Substitutions in a nanobody against a bacterial glycosyltransferase

The target is a bacterial glycosyltransferase family 2 protein: MFRDTNLGCKHAVSGAIDWFFLNEEQGIILEDDCLPHPDFFLLCVELLEHYANDENVSVITGNNFQNGRKRGDASYYFSKYNHCWGWATWRRAWALYEGTIPFWCEWSQSGDWIEKTPDPVERRYWARIFDRVQAGEIDSWAYPWTASVWHKGGLTATPNVNLVSNIGFGPDSTHTASVDSPLAAMATAPLGELVHPDAVAQDIAADRYVFNHTFGGKAQRFPWSVPRRAAGFLYRRLKRSRT

The starting nanobody, numbered sequentially along its chain: EVQLQASGGGLVQAGGSLRLSCAASGRTISSYNTAWFRQAPGKEREFVTAIEAFFHSTSYTDSVKGRFTISRDNAKNTVYLEMNSLKPEDTAVYYCATVKGRMGFLGTEESDYDYWGQGTQVTVSS

Co-folded model of the target and the binder:
Amino acid sequence: MFRDTNLGCKHAVSGAIDWFFLNEEQGIILEDDCLPHPDFFLLCVELLEHYANDENVSVITGNNFQNGRKRGDASYYFSKYNHCWGWATWRRAWALYEGTIPFWCEWSQSGDWIEKTPDPVERRYWARIFDRVQAGEIDSWAYPWTASVWHKGGLTATPNVNLVSNIGFGPDSTHTASVDSPLAAMATAPLGELVHPDAVAQDIAADRYVFNHTFGGKAQRFPWSVPRRAAGFLYRRLKRSRT
Amino acid sequence: EVQLQASGGGLVQAGGSLRLSCAASGRTISSYNTAWFRQAPGKEREFVTAIEAFFHSTSYTDSVKGRFTISRDNAKNTVYLEMNSLKPEDTAVYYCATVKGRMGFLGTEESDYDYWGQGTQVTVSS
């Protein structure tokens, strides 16, 4: 079973998903600006059944940000990142959602948080976001969803080909196209024969790749971080020195 | 390349409303994080609000939360700031700014934004 959710205000999105799961045990969610390949629905239907009772699997995504890199020999792999352009989940997994992430303060000081984010650049990046969500500084449904899934150890089934395109970056979306965006021109491709991986285990290399290249983590690492930080510091100094 | 045109400022009585516009040319605003900053006389420019390019997450400084709303109209290539229940302390020049979008990041510092529009004056009388 699936439904397309119209994405208006942030509270409307999480409230619509809450309402849906009052009546349904599973569902498929698409953003208004997304164009799914037909195989996205095939993947979701098959995996919603296959992992229905596996609490380690929280999300099925249609997004692939590996830029042609295949992860393992199966049709999909498991990631900690729950990409939300087109995705599916169960009532049992959505029950983990906590929009205010009340667990964050305690979790962020624990060894479990370090195990979730062993890369200190990645850890600082997401800790800043979750701090701001908990403080009420960011109004978002998606960041609390990621935090809630991560906190409970949930993994996301991720196809080895991209099955959902954000048409906001396609040829029809713009009087211009940005070819230097990592999200631009995200083509879709057929899934092929569905082959399940041997185990429900996070692909560490895939997640390192997506953090570095999709979330901008590469730019946050030395030496690439130094010119931007230095330029920003100097700008603020020069601006303050003006009377 | 990206050119930003901020407009919609003016004089309004306390408790009134205004809508500011930040129109972009040269690039599609939907692929950029957009923020509003403001500068009151004699003060440093300060963060007001931002909207994320992809997932529409928003952030507000505490003093405007509940009164101001940022939104984006991709068809008009424009970001709006709806300002309600205006107070004299909201009097400032308002600036829009953008940076190429990344998932998971909404900056609150001037140095986080690459492209800046000209300011529009908002004056709130008591």
């Amino acid at each position: 079973m699936f439904r397309d959710t119209n994405l208006g205000c942030k509270h409307a999105v999480s409230g619509a998903i809450d309402w849906f799961f009052l009546n349904e045990e599973q569902g498929i969610i698409l953003e208004d600006d997304c164009l799914p390949h037909p195989d996205f629905f095939l993947l979701c239907v098959e995996l919603l059944e296959h992992y229905a009772n596996d609490e380690n699997v929280s999300v099925i995504t249609g997004n692939n940000f590996q830029n042609g890199r295949k992860r393992g020999d199966a049709s999909y792999y498991f990631s900690k990142y729950n990409h939300c352009w087109g995705w599916a989940t169960w009532r049992r997994a959505w029950a983990l959602y906590e929009g205010t992430i009340p667990f964050w303060c305690e979790w962020s000081q624990s060894g479990d948080w370090i195990e979730k984010t062993p890369d200190p650049v990645e850890r600082r990046y997401w800790a800043r976001i979750f701090d701001r969500v908990q403080a009420g500084e960011i109004d978002s449904w998606a960041y609390p969803w990621t935090a809630s899934v991560w906190h409970k150890g949930g993994l996301t089934a991720t196809p080895n080909v991209n099955l959902v395109s954000n048409i906001g970056f396609g040829p029809d979306s713009t009087h211009t196209a940005s070819v230097d965006s990592p999200l631009a021109a995200m083509a879709t491709a057929p899934l092929g024969e569905l082959v399940h991986p041997d185990a429900v285990a996070q692909d560490i290399a895939a997640d390192r790749y997506v953090f570095n290249h999709t979330f901008g983590g590469k730019a946050q690492r030395f030496p690439w971080s130094v010119p931007r930080r230095a330029a920003g510091f100097l700008y603020r100094r020069l601006k303050r020195s003006r009377t | 390349e990206v050119q930003l045109q901020a407009s919609g400022g003016g004089l309004v009585q306390a408790g009134g409303s205004l809508r500011l516009s930040c129109a972009a040319s040269g690039r599609t605003i939907s692929s950029y994080n957009t923020a509003w900053f403001r500068q009151a006389p004699g003060k440093e420019r300060e963060f007001v609000t931002a909207i994320e390019a992809f997932f529409h997450s928003t952030s507000y400084t505490d003093s405007v939360k509940g009164r101001f709303t940022i939104s984006r109209d991709n068809a008009k290539n424009t970001v709006y700031l709806e300002m309600n229940s205006l107070k004299p302390e909201d009097t400032a020049v308002y600036y829009c700014a953008t940076v190429k979008g990344r998932m998971g990041f909404l900056g609150t510092e001037e140095s986080d934004y690459d492209y800046w529009g000209q300011g529009t004056q908002v004056t709130v009388s008591s």

All structures described here, and all gains, losses and ties, are computational estimates rather than measurements.

We begin with the starting design as the reference and make M103->F in CDR3. The methionine packs against target F65, T214 and F215, and its backbone hydrogen-bonds to Y125. Against the reference, the variant ties on predicted affinity. In a shifted pose, the phenylalanine keeps most of these partners but trades F65 for W85 and L183. This largely nonpolar pocket seems to accept a ring without rewarding it, and M103 stays.

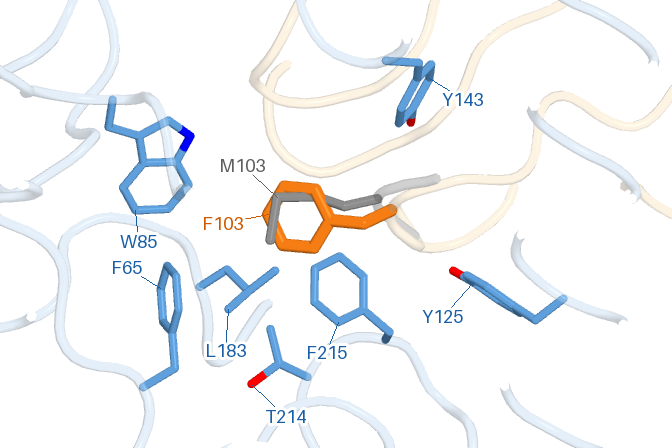
M103->F among target F65, W85, L183 and F215, with the old side chain gray, the new one orange and target residues blue. Here and below, any dashes link polar atoms that lie close in one sampled model; the text counts only contacts that most of the models share.

Next, S30->D in CDR1 is paired with G104->F in CDR3. The serine grazes target G168, and the glycine backbone hydrogen-bonds to target Y143. This variant shows a loss in predicted affinity and is dropped. It has no reliable pose to interpret. A ring may not fit where glycine lies against the target, but the new charge could also be responsible.

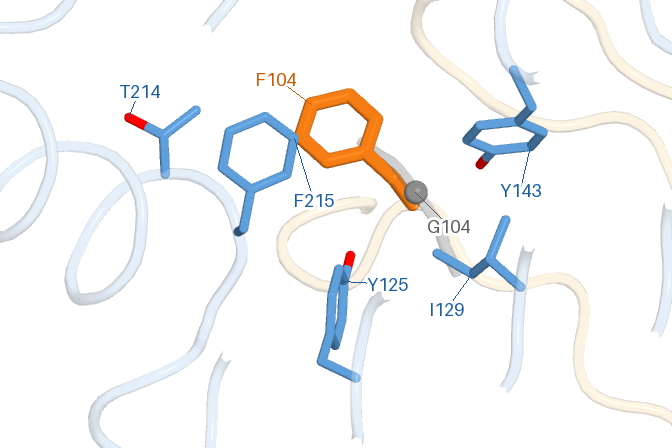
G104->F near target Y125, I129 and Y143.

Now consider S31->T in CDR1 with S57->G in CDR2. S31 rests against target F169, while S57 hydrogen-bonds to target S140 and leans on Y143. Relative to the reference, the pair is predicted to favor complex formation, and this variant becomes the reference. T31 lies against target S181, and G57 only brushes D139 and S140. Elsewhere, binder T28 meets target H175, and binder K100 bonds to the backbone of target D180. The serine's hydrogen bond is evidently dispensable. Better seating of CDR1 may explain the gain, though neither substitution is tested alone.

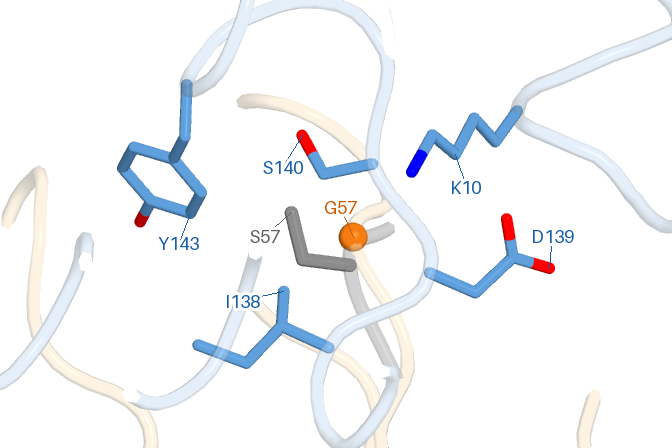
S57->G beside target D139, S140 and Y143.

The next variant combines H56->G in CDR2 with M103->L and D112->E in CDR3. H56 lightly contacts target C9 and E31, D112 lightly contacts R228, and M103 sits in its pocket, now including W85 and L183. In modelled binding, variant versus reference is a tie, so none is kept. The pose shifts, and neither G56 nor E112 holds a steady contact. L103 misses W85 but adds a backbone hydrogen bond to target T214. A tie can mean that each change is neutral or that their effects cancel.

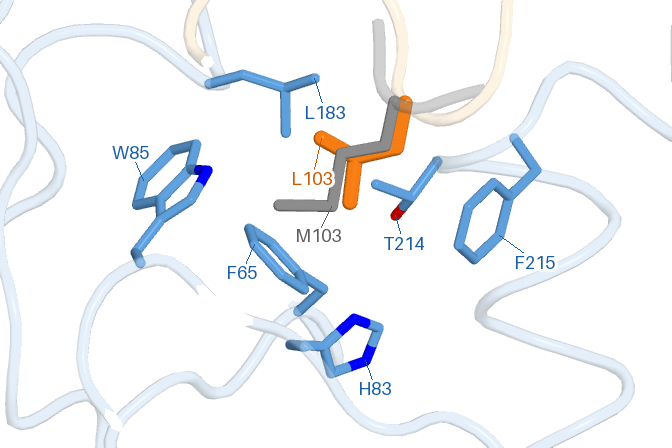
M103->L among target F65, W85, L183, T214 and F215.

In CDR1, R27->L replaces an arginine that lies against target S178 and forms a salt bridge with D180. The variant loses to the reference on predicted affinity, and R27 is retained. The binder moves, and the leucine finds no lasting partner. The likely reason is that this polar, acidic patch suits a long, positively charged side chain and offers little to a hydrocarbon.

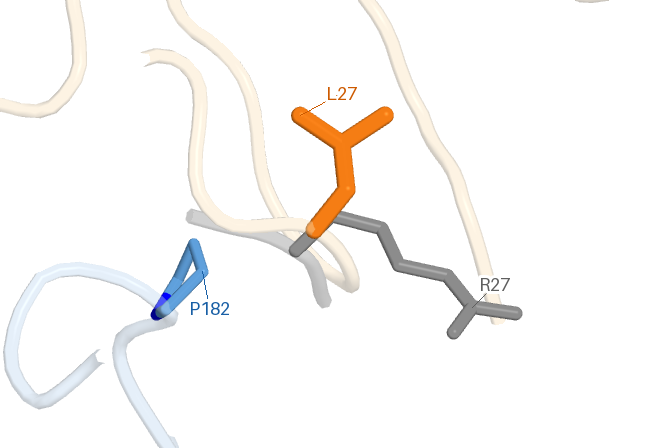
R27->L near target P182, with the old binder laid onto the new pose.

We then take E52->Y and G57->E in CDR2 together with L106->I in CDR3. E52 hydrogen-bonds to and packs against target Y143, G57 skims D139 and S140, and the L106 backbone bonds to target R132. The computed result is a large loss in affinity, and the variant is discarded. No dependable pose emerges. Tyrosine may disrupt the pairing with Y143, or glutamate may be repelled by D139, but we cannot assign the cause.

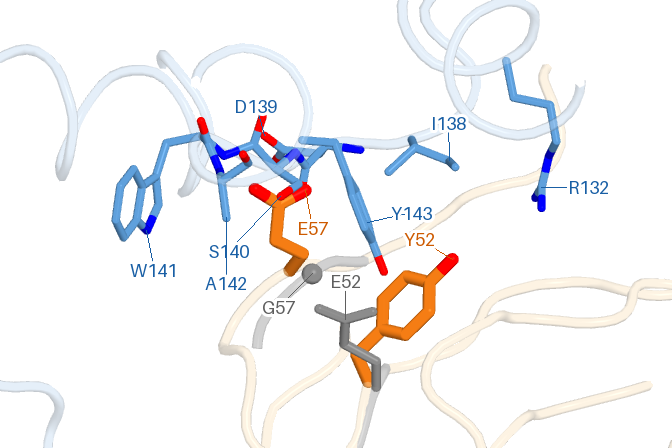
G57->E and E52->Y near target D139, S140 and Y143, with the variant laid onto the earlier design's pose.

Now M103->L is made alone. The methionine contacts target F65, W85, L183, T214 and F215, with its backbone bonded to Y125. The substitution is predicted to favor complex formation, giving a new reference. Leucine keeps all those packing partners, and its backbone bonds to T214 in place of Y125. Binder G26 and T28 also gain hydrogen bonds to target S178, although some contacts lapse, including those to H175 and the D180 backbone. A branched, less flexible side chain probably fits the pocket better. In hindsight, H56->G, D112->E or both may have masked this benefit.

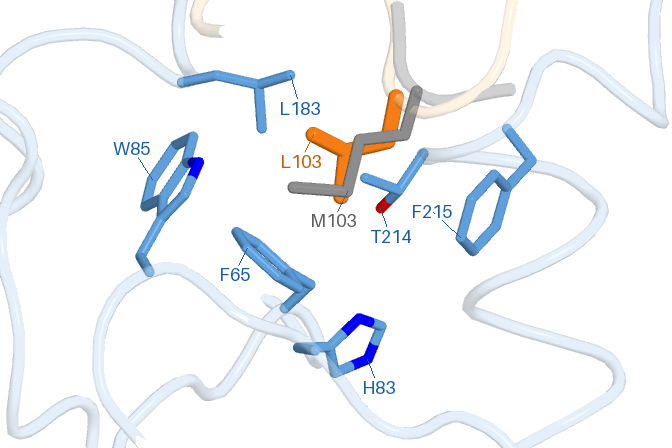
M103->L with target F65, W85, L183 and F215 around it.

T58->R and S59->V change neighbors in CDR2. T58 pairs backbone to backbone with target D139, while S59 hydrogen-bonds to target R132 and touches I138. In predicted binding, the advantage goes to the reference by a wide margin, and both substitutions are dropped. R58 keeps the backbone pairing and reaches the backbone of target G8. V59 packs against E137 and I138 but has no hydroxyl for R132. The pose shifts, and binder R27 loses its salt bridge. The new local contacts apparently cannot make up for the lost polar ones.

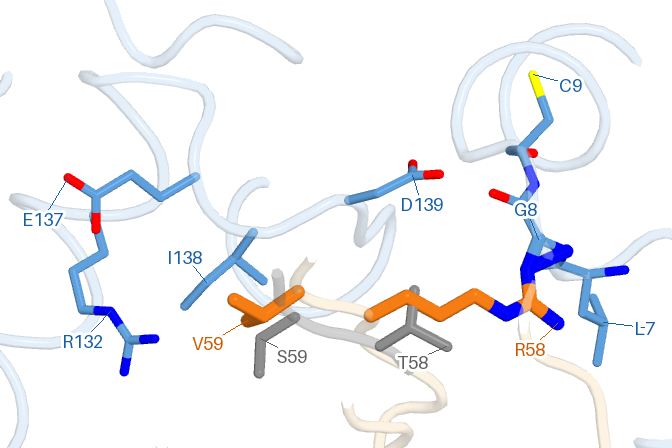
T58->R and S59->V near target G8, R132, E137, I138 and D139.

S30->N lengthens a CDR1 residue that only grazes target F169. Against the reference, this variant ties on computed affinity and is not adopted. The asparagine packs against F169 and bonds to the backbone of G168. Meanwhile binder T28 picks up target A177 but loses a hydrogen bond to S178, so the changes may simply offset one another.

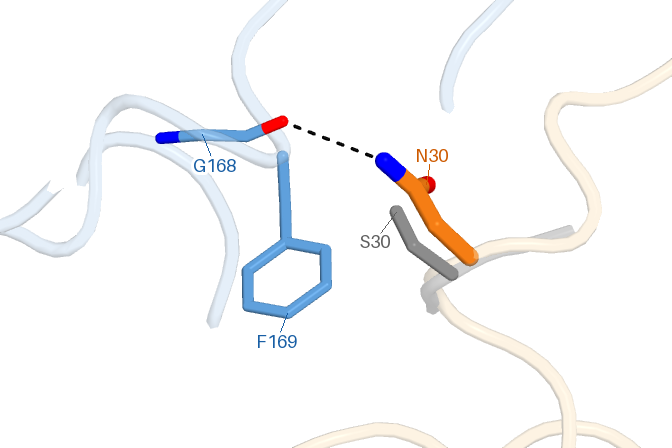
S30->N beside target G168 and F169.

Another variant joins S30->N to G26->P in CDR1 and L106->F in CDR3. S30 is at the edge of target F169, the G26 backbone bonds to S178, and L106 touches I138 while its backbone bonds to R132. The prediction is a gain in affinity, and all three substitutions enter the reference. P26 adds a backbone-to-backbone bond with S178, F106 extends its packing to Y143, and N30 only brushes N166 and G168. Binder Y32 also settles against target D180. Proline may stiffen the loop in a useful shape, and the phenyl ring may cover more nonpolar surface. Since S30->N alone ties, these are the likelier contributors, but we cannot separate them.

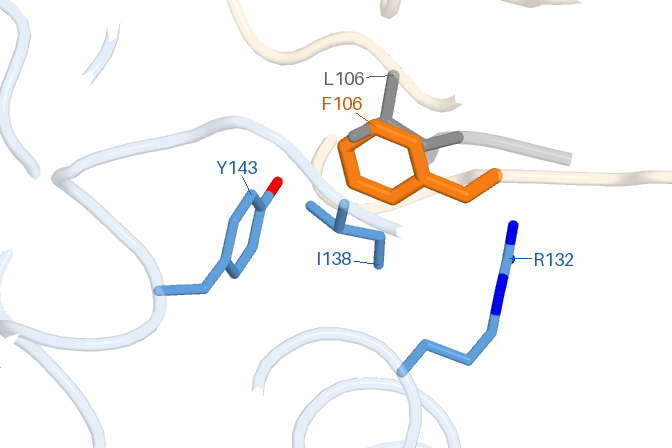
L106->F beside target R132, I138 and Y143.

T31->N alters the CDR1 threonine that rests on target S181. Relative to the reference, it is predicted to strongly disfavor complex formation, so T31 stays. The pose changes, with N31 against F169 and binder T28 bonded to target D172, while binder P26 and R27 lose their hydrogen bonds to S178. The compact, branched threonine probably helps keep the whole loop in register.

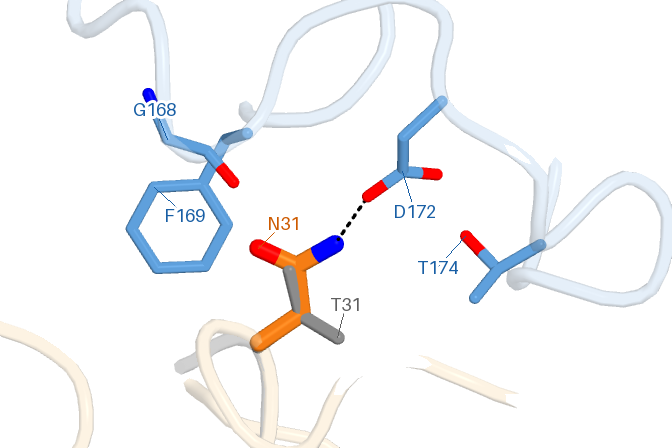
T31->N near target G168, F169 and D172, with the old binder laid onto the new pose.

Consider next P26->F in CDR1 with F105->K and S111->Q in CDR3. The proline backbone bonds to target S178, F105 makes slight contact with Y125, and S111 with R228 and G232. In modelled binding, the reference has a large advantage and is kept. The variant yields no trustworthy pose. Loss of proline's rigidity, or of an aromatic residue that may support CDR3, could matter, but no contacts are available to confirm either idea.

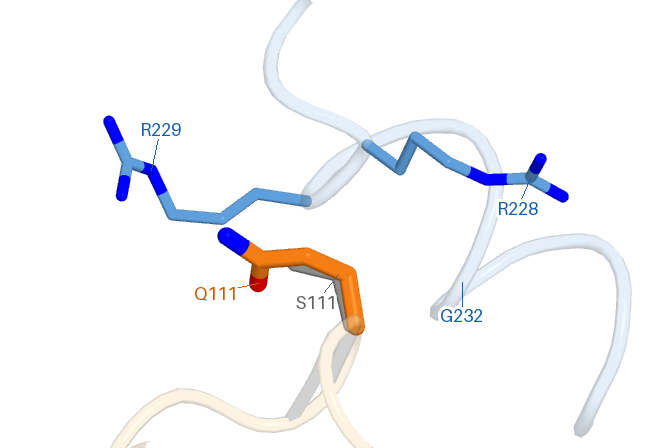
S111->Q near target R228, R229 and G232, with the variant laid onto the earlier design's pose.

T58->V in CDR2 comes with K100->R and D114->E in CDR3. T58 pairs with the backbone of target D139, K100 just reaches D180, and D114 has no stable target partner. This variant loses on predicted affinity and is set aside. V58 keeps the pairing and adds packing on D139, R100 bonds to the D180 backbone, and E114 remains unengaged. However, binder P26 and R27 again lose their bonds to S178. The arginine may unsettle CDR1 nearby, though no substitution is isolated.

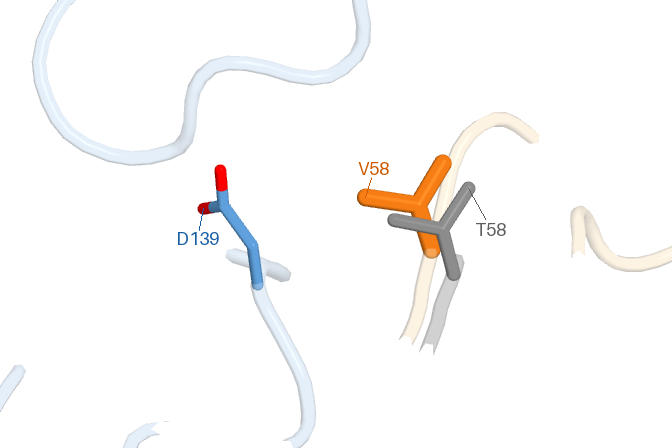
T58->V beside target D139.

F54->Y in CDR2 is combined with L103->A in CDR3. F54 packs against target W85, L183 and A184, with a backbone bond to N166, and L103 contacts F65, L183, T214 and F215. The variant shows a large loss in computed affinity and is not kept. In a shifted pose, Y54 retains only L183, and A103 keeps only F215 and its backbone bond to Y125. CDR1 also loses contacts with target S178 and V179. Alanine probably underfills the pocket, and the added hydroxyl may suit its nonpolar surroundings poorly.

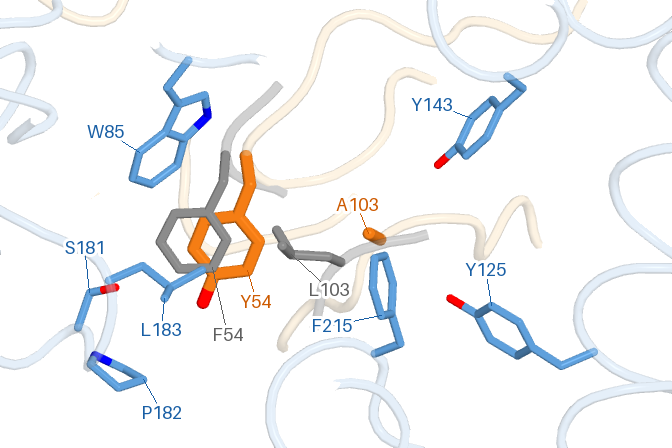
F54->Y and L103->A near target W85, Y125, L183 and F215.

The best design therefore carries G26->P, S30->N, S31->T, S57->G, M103->L and L106->F. It is predicted to bind far better than the starting design, with moderate confidence in the modelled interface.

Its sequence is: EVQLQASGGGLVQAGGSLRLSCAASPRTINTYNTAWFRQAPGKEREFVTAIEAFFHGTSYTDSVKGRFTISRDNAKNTVYLEMNSLKPEDTAVYYCATVKGRLGFFGTEESDYDYWGQGTQVTVSS

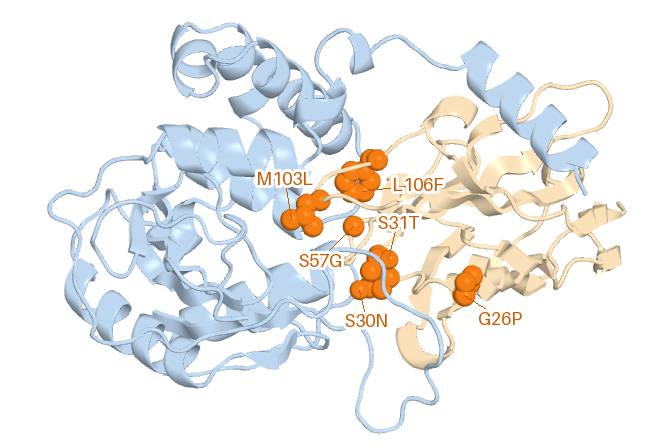
The final complex, with the target pale blue, the binder pale orange and side chains that differ from the start shown as orange spheres.

For this target, the predictions favor nonpolar side chains against the surface formed by its F65, W85, L183 and F215. Leucine does best of those tried at binder position 103, with F54 and F55 packing nearby. They also favor a CDR1 seated along target S178 to S181, with a positive charge at 27 for D180 and threonine at 31. Proline at 26 and phenylalanine at 106, the latter against target I138 and Y143, belong to the best design, although their benefit is seen only in combination.

Binder positions 58 and 60 pair through their backbones with target D139 and E137, and binder E52 and G104 hydrogen-bond to target Y143. The predictions favor preserving these bonds and keeping positions 57, 59 and 104 small. They argue against leucine at 27 and asparagine at 31 and, less directly, against alanine at 103 or tyrosine at 52 or 54. Above all, they disfavor changes that add a local contact while pulling CDR1 away from target S178 and D180.